The surface that the binder covered on its target, a DUF2621 family protein from unclassified Chloroflexota, was made of several helical stretches and the loops beside them, with nonpolar side chains lying alongside polar and acidic ones. The binder was a helical miniprotein of 80 residues. All structures and changes in binding described here were computed, and none was measured.

Target sequence: MSEEGRSMEWDQGAERVMSALTGMVPSTLRPLAEAAAREESEAVAADRGAASVAADDVVRGWIRTTPLEQRNGLVEVIDDLGFDPELFADDLQSDEGWSEEGTRG

Starting binder sequence: NEESEESEEEIEELRRELNHLIRRIKRIDPELGEDLLKIVDRVFDEFEAAGPSSPEELYFYLYALYILIRYFERILEAAQ

Backbone model:
Amino acid sequence: MSEEGRSMEWDQGAERVMSALTGMVPSTLRPLAEAAAREESEAVAADRGAASVAADDVVRGWIRTTPLEQRNGLVEVIDDLGFDPELFADDLQSDEGWSEEGTRG
Amino acid sequence: NEESEESEEEIEELRRELNHLIRRIKRIDPELGEDLLKIVDRVFDEFEAAGPSSPEELYFYLYALYILIRYFERILEAAQ
Repeated sequence: MSEEGRSMEWDQGAERVMSALTGMVPSTLRPLAEAAAREESEAVAADRGAASVAADDVVRGWIRTTPLEQRNGLVEVIDDLGFDPELFADDLQSDEGWSEEGTRG
Repeated sequence: NEESEESEEEIEELRRELNHLIRRIKRIDPELGEDLLKIVDRVFDEFEAAGPSSPEELYFYLYALYILIRYFERILEAAQ
């Protein structure tokens, strides 16, 4: 994949959050999880009209890659990363992103 | 460690789902299906070698399995 195919810049805080989260993923699946979470993080930043991905966008992007039934476990992770989970309450309850494909039901 | 028993059941359910998806992928692209099976086997070998020692590690193992299921589903959707 060419570097010129990347759609957005990532600020330093965003890269640090992504690294912390992906470092916890089993190593075999780390590249896949990172790719999925980066895609969603960029979508979050783009939805708010931003030119670059910020740390909060990464948290929201990671939430979007997490199935609804697993999101309760993510609350503790968000807290451990130093974020206030209440800031992401709407995101944690939303079915947009990764789980949206199930809307056909 | 009671959580690990409940989690083992969930992990086994996800393993069964992954194998179901792999069988469907093999019908479309046998070589890809075999490559994906190797990935699944490596993930579960990693679980056996260094299983989660905390609730956070367990969350990320489950998360990784859900991401893999979603990836396989996208492969099947693209082939439709």

Each round altered the parent sequence, meaning the best design up to that point, and was judged against it.

## Round 1: Position 67

With leucine in place of Ile67, the binder was predicted to bind better. On the binder's third helix, isoleucine had rested against the target's Leu32 and Trp98, whereas leucine met Leu32 and Ala33. The two side chains differ only in where they branch, so the gain probably came from shape, despite a few contacts lost elsewhere. Leu67 entered the parent sequence.

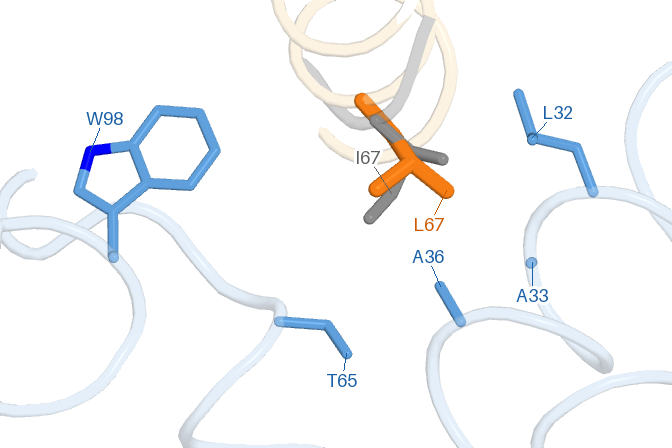
Leucine (orange) in place of the binder's Ile67 (gray), with the target's Leu32, Ala33 and Trp98 in blue. Here and below, any dashes link polar atoms that lie close in one sampled model; the description keeps to bonds found in a majority of the models.

## Round 2: Positions 56 and 69

Introducing isoleucine in place of Glu56 and lysine in place of Ile69, both on the third helix, improved predicted binding. Glutamate had sat near the target's like-charged Asp80, while isoleucine lay against Glu76, Val77 and Asp80. Ile69 had lacked a steady partner, but lysine formed a salt bridge with the target's Glu100. Both changes plausibly suited these acidic surroundings, though their effects could not be separated. Both were kept.

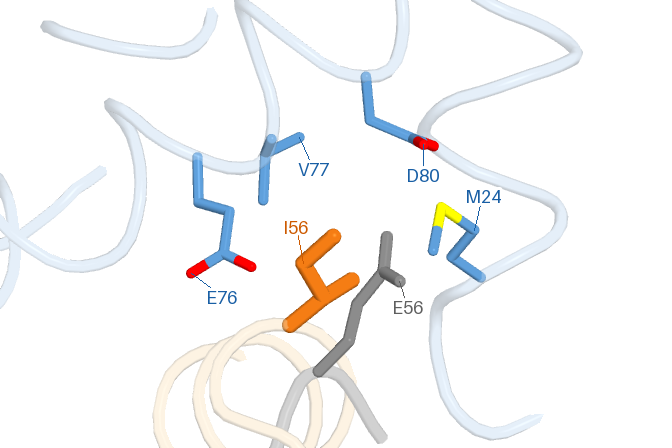
Isoleucine in place of Glu56, with the target's Glu76, Val77 and Asp80.

## Round 3: Position 63

Next came lysine in place of Tyr63, and predicted affinity was maintained. This third-helix tyrosine had touched the target's Val25, Trp62, Thr65 and Thr66, with a hydrogen bond to Thr65. Lysine leaned only on Trp62 but hydrogen-bonded to both threonines, so polar bonds may have offset the lost packing. The parent sequence kept tyrosine.

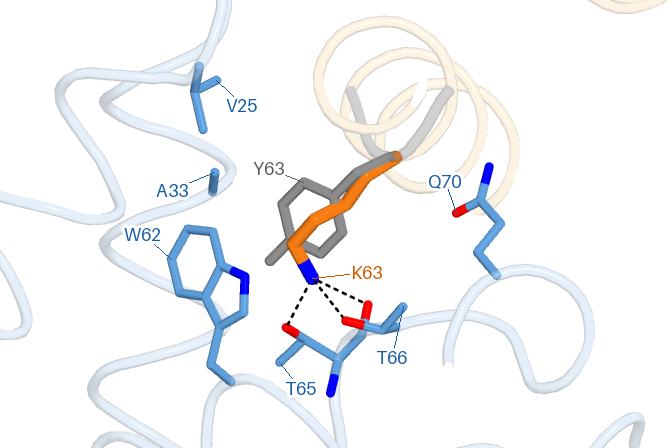
Lysine in place of Tyr63, with the target's Val25, Trp62, Thr65 and Thr66.

## Round 4: Positions 56 and 63

Threonine in place of Ile56, together with lysine in place of Tyr63, made computed binding about the same. Threonine only grazed the target's Glu76 and Val77, and lysine again bonded to Thr65 and Thr66. Since the lysine alone had been neutral, isoleucine's closer packing appeared dispensable. Neither substitution was adopted.

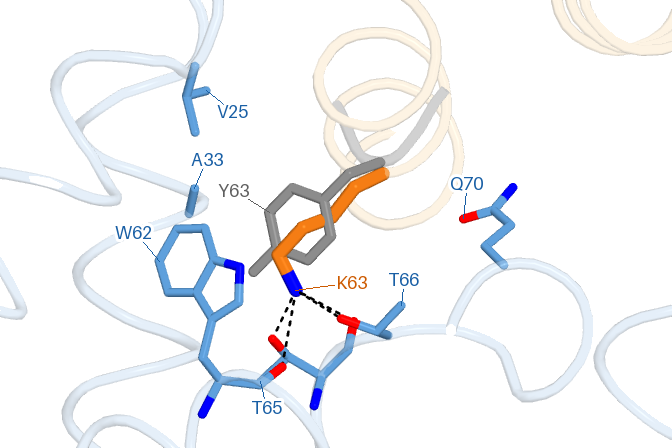
Lysine in place of Tyr63, with the target's Trp62, Thr65 and Thr66.

## Round 5: Positions 56 and 68

Methionine in place of Ile56 and asparagine in place of Leu68 seemed, by prediction, to leave affinity far lower. Of isoleucine's target partners, methionine retained only Asp80. On the third helix, Leu68 had met the target's Leu29, and asparagine lay against both Leu29 and Leu32. Burying a polar amide among leucines was a likely cost, although methionine may have shared the blame. Both were discarded.

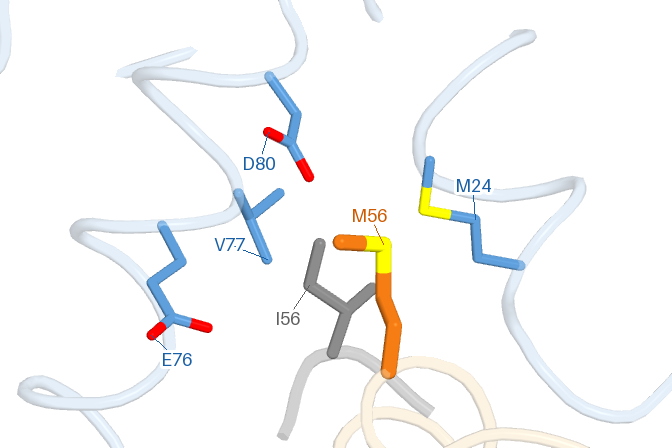
Methionine in place of Ile56, with the target's Glu76, Val77 and Asp80.

## Round 6: Position 70

When proline was put in place of Arg70, modelled binding weakened. Arginine had brushed the target's Trp98, and proline made no lasting contact. Proline also lacks the backbone hydrogen that helical bonding needs, so it may have disturbed the third helix. Arginine stayed.

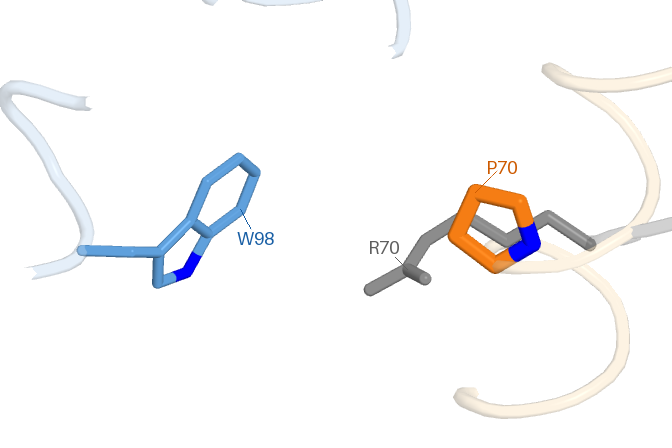
Proline in place of Arg70, with the target's Trp98.

## Round 7: Position 68

With tyrosine in place of Leu68, the binder was expected to bind far worse. Leucine had sat against the target's Leu29, but the variant could not be placed reliably on the target, leaving no contacts to compare. One possibility was that the rigid ring was too bulky for the site. Leucine was retained.

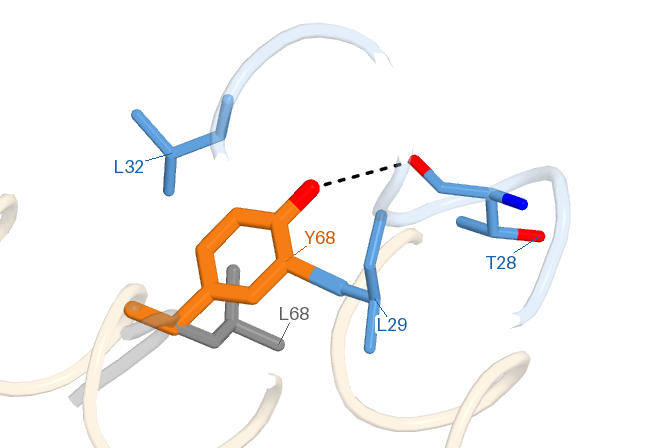
Tyrosine in place of Leu68, with the target's Thr28, Leu29 and Leu32.

## Round 8: Position 64

Introducing serine in place of Ala64 brought no real shift in predicted binding. Alanine, on the third helix, had nestled against the target's Pro26 and Leu29, and serine kept the Pro26 contact. Its small size probably made it tolerable. The parent sequence was unchanged.

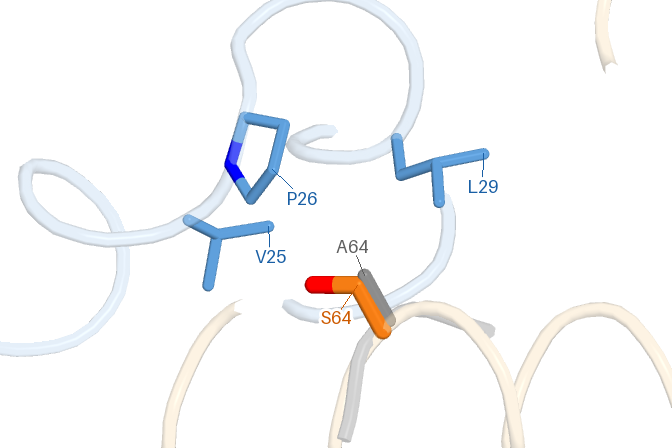
Serine in place of Ala64, with the target's Val25, Pro26 and Leu29.

## Round 9: Positions 64 and 68

This round paired leucine in place of Ala64 with tyrosine in place of Leu68, and predicted affinity worsened greatly. Both original residues had touched the target's Leu29, while the variant's position on the target was uncertain. Tyrosine alone had already caused a large decline, so the pair revealed little about leucine at position 64. Neither was kept.

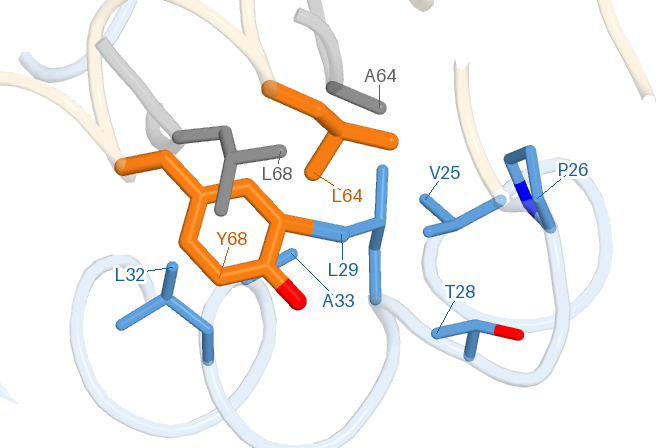
Leucine in place of Ala64 and tyrosine in place of Leu68, with the target's Pro26, Leu29 and Leu32.

## Round 10: Position 64

Tryptophan in place of Ala64 made modelled binding far weaker. No dependable arrangement of the complex emerged. Given that serine had been tolerated, the likeliest reading was that the space beside the target's Pro26 and Leu29 could not hold so large a side chain. Alanine remained.

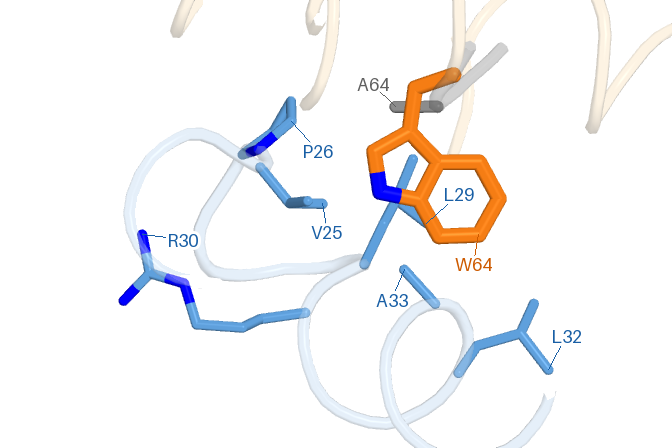
Tryptophan in place of Ala64, with the target's Val25, Pro26 and Leu29.

## Round 11: Positions 63 and 68

Phenylalanine in place of Tyr63 and methionine in place of Leu68 appeared to leave computed affinity about where it was. Phenylalanine gave up the hydrogen bond to the target's Thr65, but preserved the ring's packing and added Ala33. Methionine met the target's Leu29 as leucine had, suggesting that a flexible, nonpolar chain of similar size could serve there. Neither was carried forward.

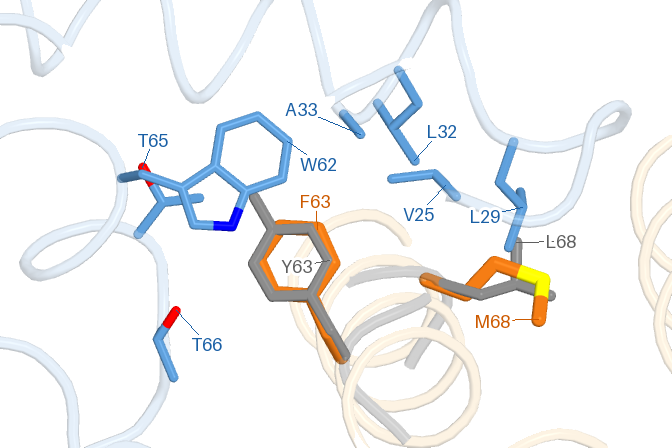
Phenylalanine in place of Tyr63 and methionine in place of Leu68, with the target's Leu29, Ala33, Trp62 and Thr65.

## Round 12: Positions 42 and 68

When glutamine was put in place of Arg42 and tryptophan in place of Leu68, predicted binding weakened sharply. On the second helix, glutamine lost arginine's contact with the target's Thr28. Tryptophan still reached the target's Leu29, but the binder's Val43 and Tyr61 parted from the target's Thr28 and Pro26, respectively. The large ring may have wedged the surfaces apart, though it was not tested alone. Both were dropped.

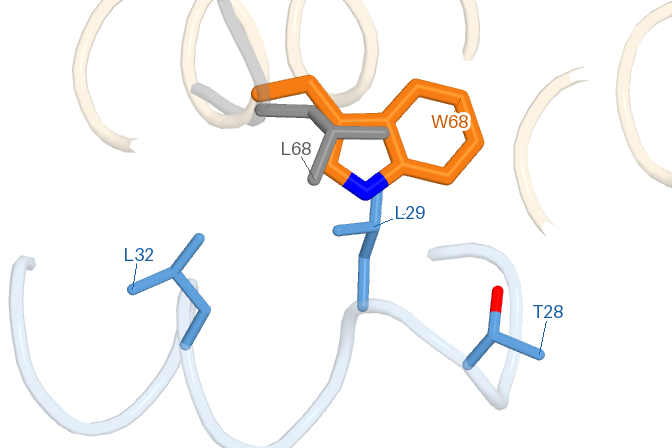
Tryptophan in place of Leu68, with the target's Thr28, Leu29 and Leu32.

## Round 13: Positions 46 and 55

With histidine in place of Glu46 and lysine in place of Pro55, the binder was predicted to bind worse. The second-helix glutamate had lain against the target's Pro26, whereas histidine found no steady partner, and nearby contacts with Pro26 and Thr28 also vanished. On the third helix, lysine met the target's Glu76 more fully than proline had, apparently without making up for those losses. The parent sequence stood.

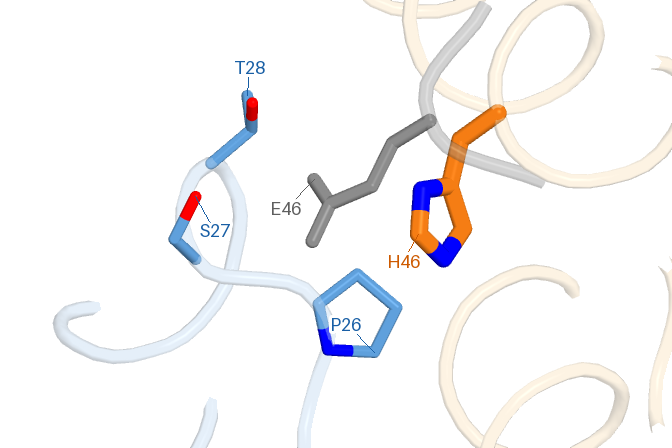
Histidine in place of Glu46, with the target's Pro26, Ser27 and Thr28.

## Round 14: Positions 60 and 71

Introducing arginine in place of Phe60 and leucine in place of Tyr71 brought a steep decline in computed binding. From the third helix, Phe60 had fitted among the target's Leu21, Met24, Val25, Trp62 and Val77, and Tyr71 had touched Leu32. The variant gave no trustworthy complex. A charge in that oily pocket was a plausible cause, but the loss of Tyr71 could also have mattered. Neither was adopted.

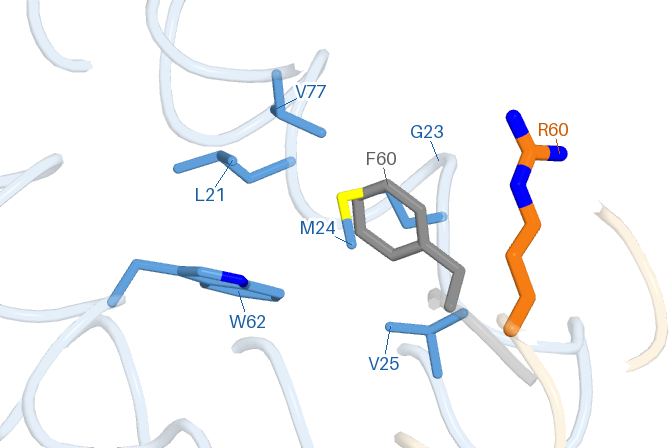
Arginine in place of Phe60, with the target's Leu21, Met24, Val25, Trp62 and Val77.

## Round 15: Position 61

Next came tryptophan in place of Tyr61, and predicted affinity improved greatly. Both rings lay against the target's Pro26 from the third helix. Further along, the binder's Leu67 gained contact with the target's Ala36, and Leu68 with Leu32. The broader ring may have covered the proline better and reseated the helix, though the contacts did not fully explain so large a gain. Trp61 joined the parent sequence.

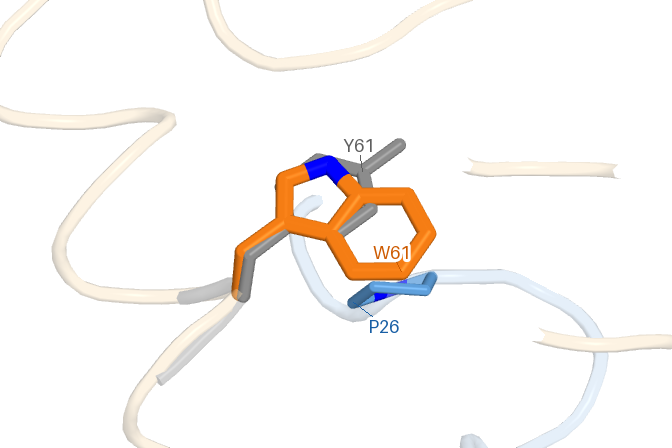
Tryptophan in place of Tyr61, with the target's Pro26.

## Round 16: Positions 66 and 73

Lysine in place of Tyr66 and arginine in place of Glu73, both on the third helix, made predicted binding stronger. Lysine kept tyrosine's contacts with the target's Pro67 and Gln70, gave up Glu100 and formed a salt bridge with Glu69. Neither residue at position 73 touched the target steadily. The bridge was an appealing explanation, but the charge reversal at 73 might also have favored this acidic target from a distance. Both were kept.

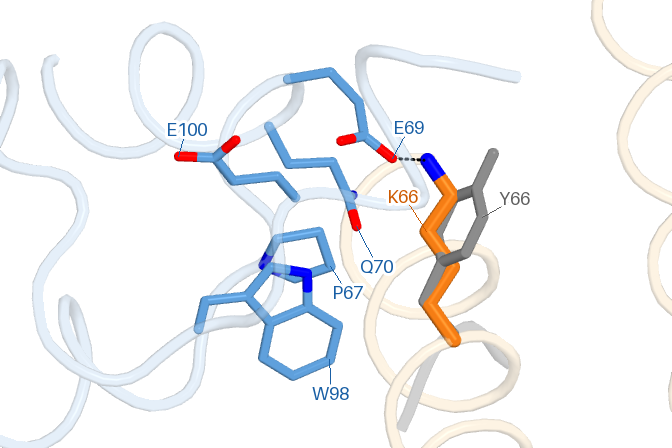
Lysine in place of Tyr66, with the target's Pro67, Glu69, Gln70 and Glu100.

## What the predictions favored

The best design came from round 16. It carried Ile56, Trp61, Lys66, Leu67, Lys69 and Arg73, and was predicted to bind far better than the starting binder, with a confidently modelled interface.

Final binder sequence: NEESEESEEEIEELRRELNHLIRRIKRIDPELGEDLLKIVDRVFDEFEAAGPSSPIELYFWLYALKLLKRYFRRILEAAQ

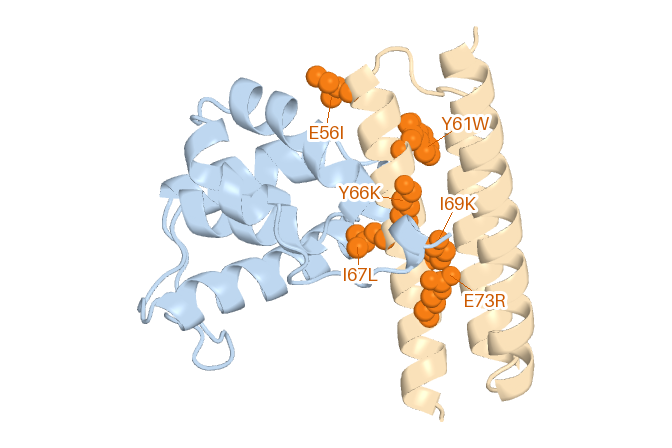
The final complex, with the target in pale blue, the binder in pale orange and the side chains that differ from the start as orange spheres.

The binder's third helix carried most of the interface. There the predictions favored Phe60 in the target's nonpolar pocket, tryptophan at 61 against the target's Pro26, and leucine at 67 against its Leu32, Ala33 and Ala36. Binder position 64 suited a small side chain, position 68 a medium-sized nonpolar one, and position 63 accepted tyrosine, phenylalanine or lysine. The binder's Tyr59 also made close contact but was never varied, while Glu46 on the second helix hydrogen-bonded to the target's Ser27 and Thr28.

Near the target's acidic residues, the predictions favored an uncharged side chain at binder position 56 and lysines at 66 and 69, although that evidence came from paired substitutions. They argued against large rings at 64 or 68 and proline at 70. Less certainly, they also disfavored a polar residue at 68, a charge at 60 and the loss of Glu46.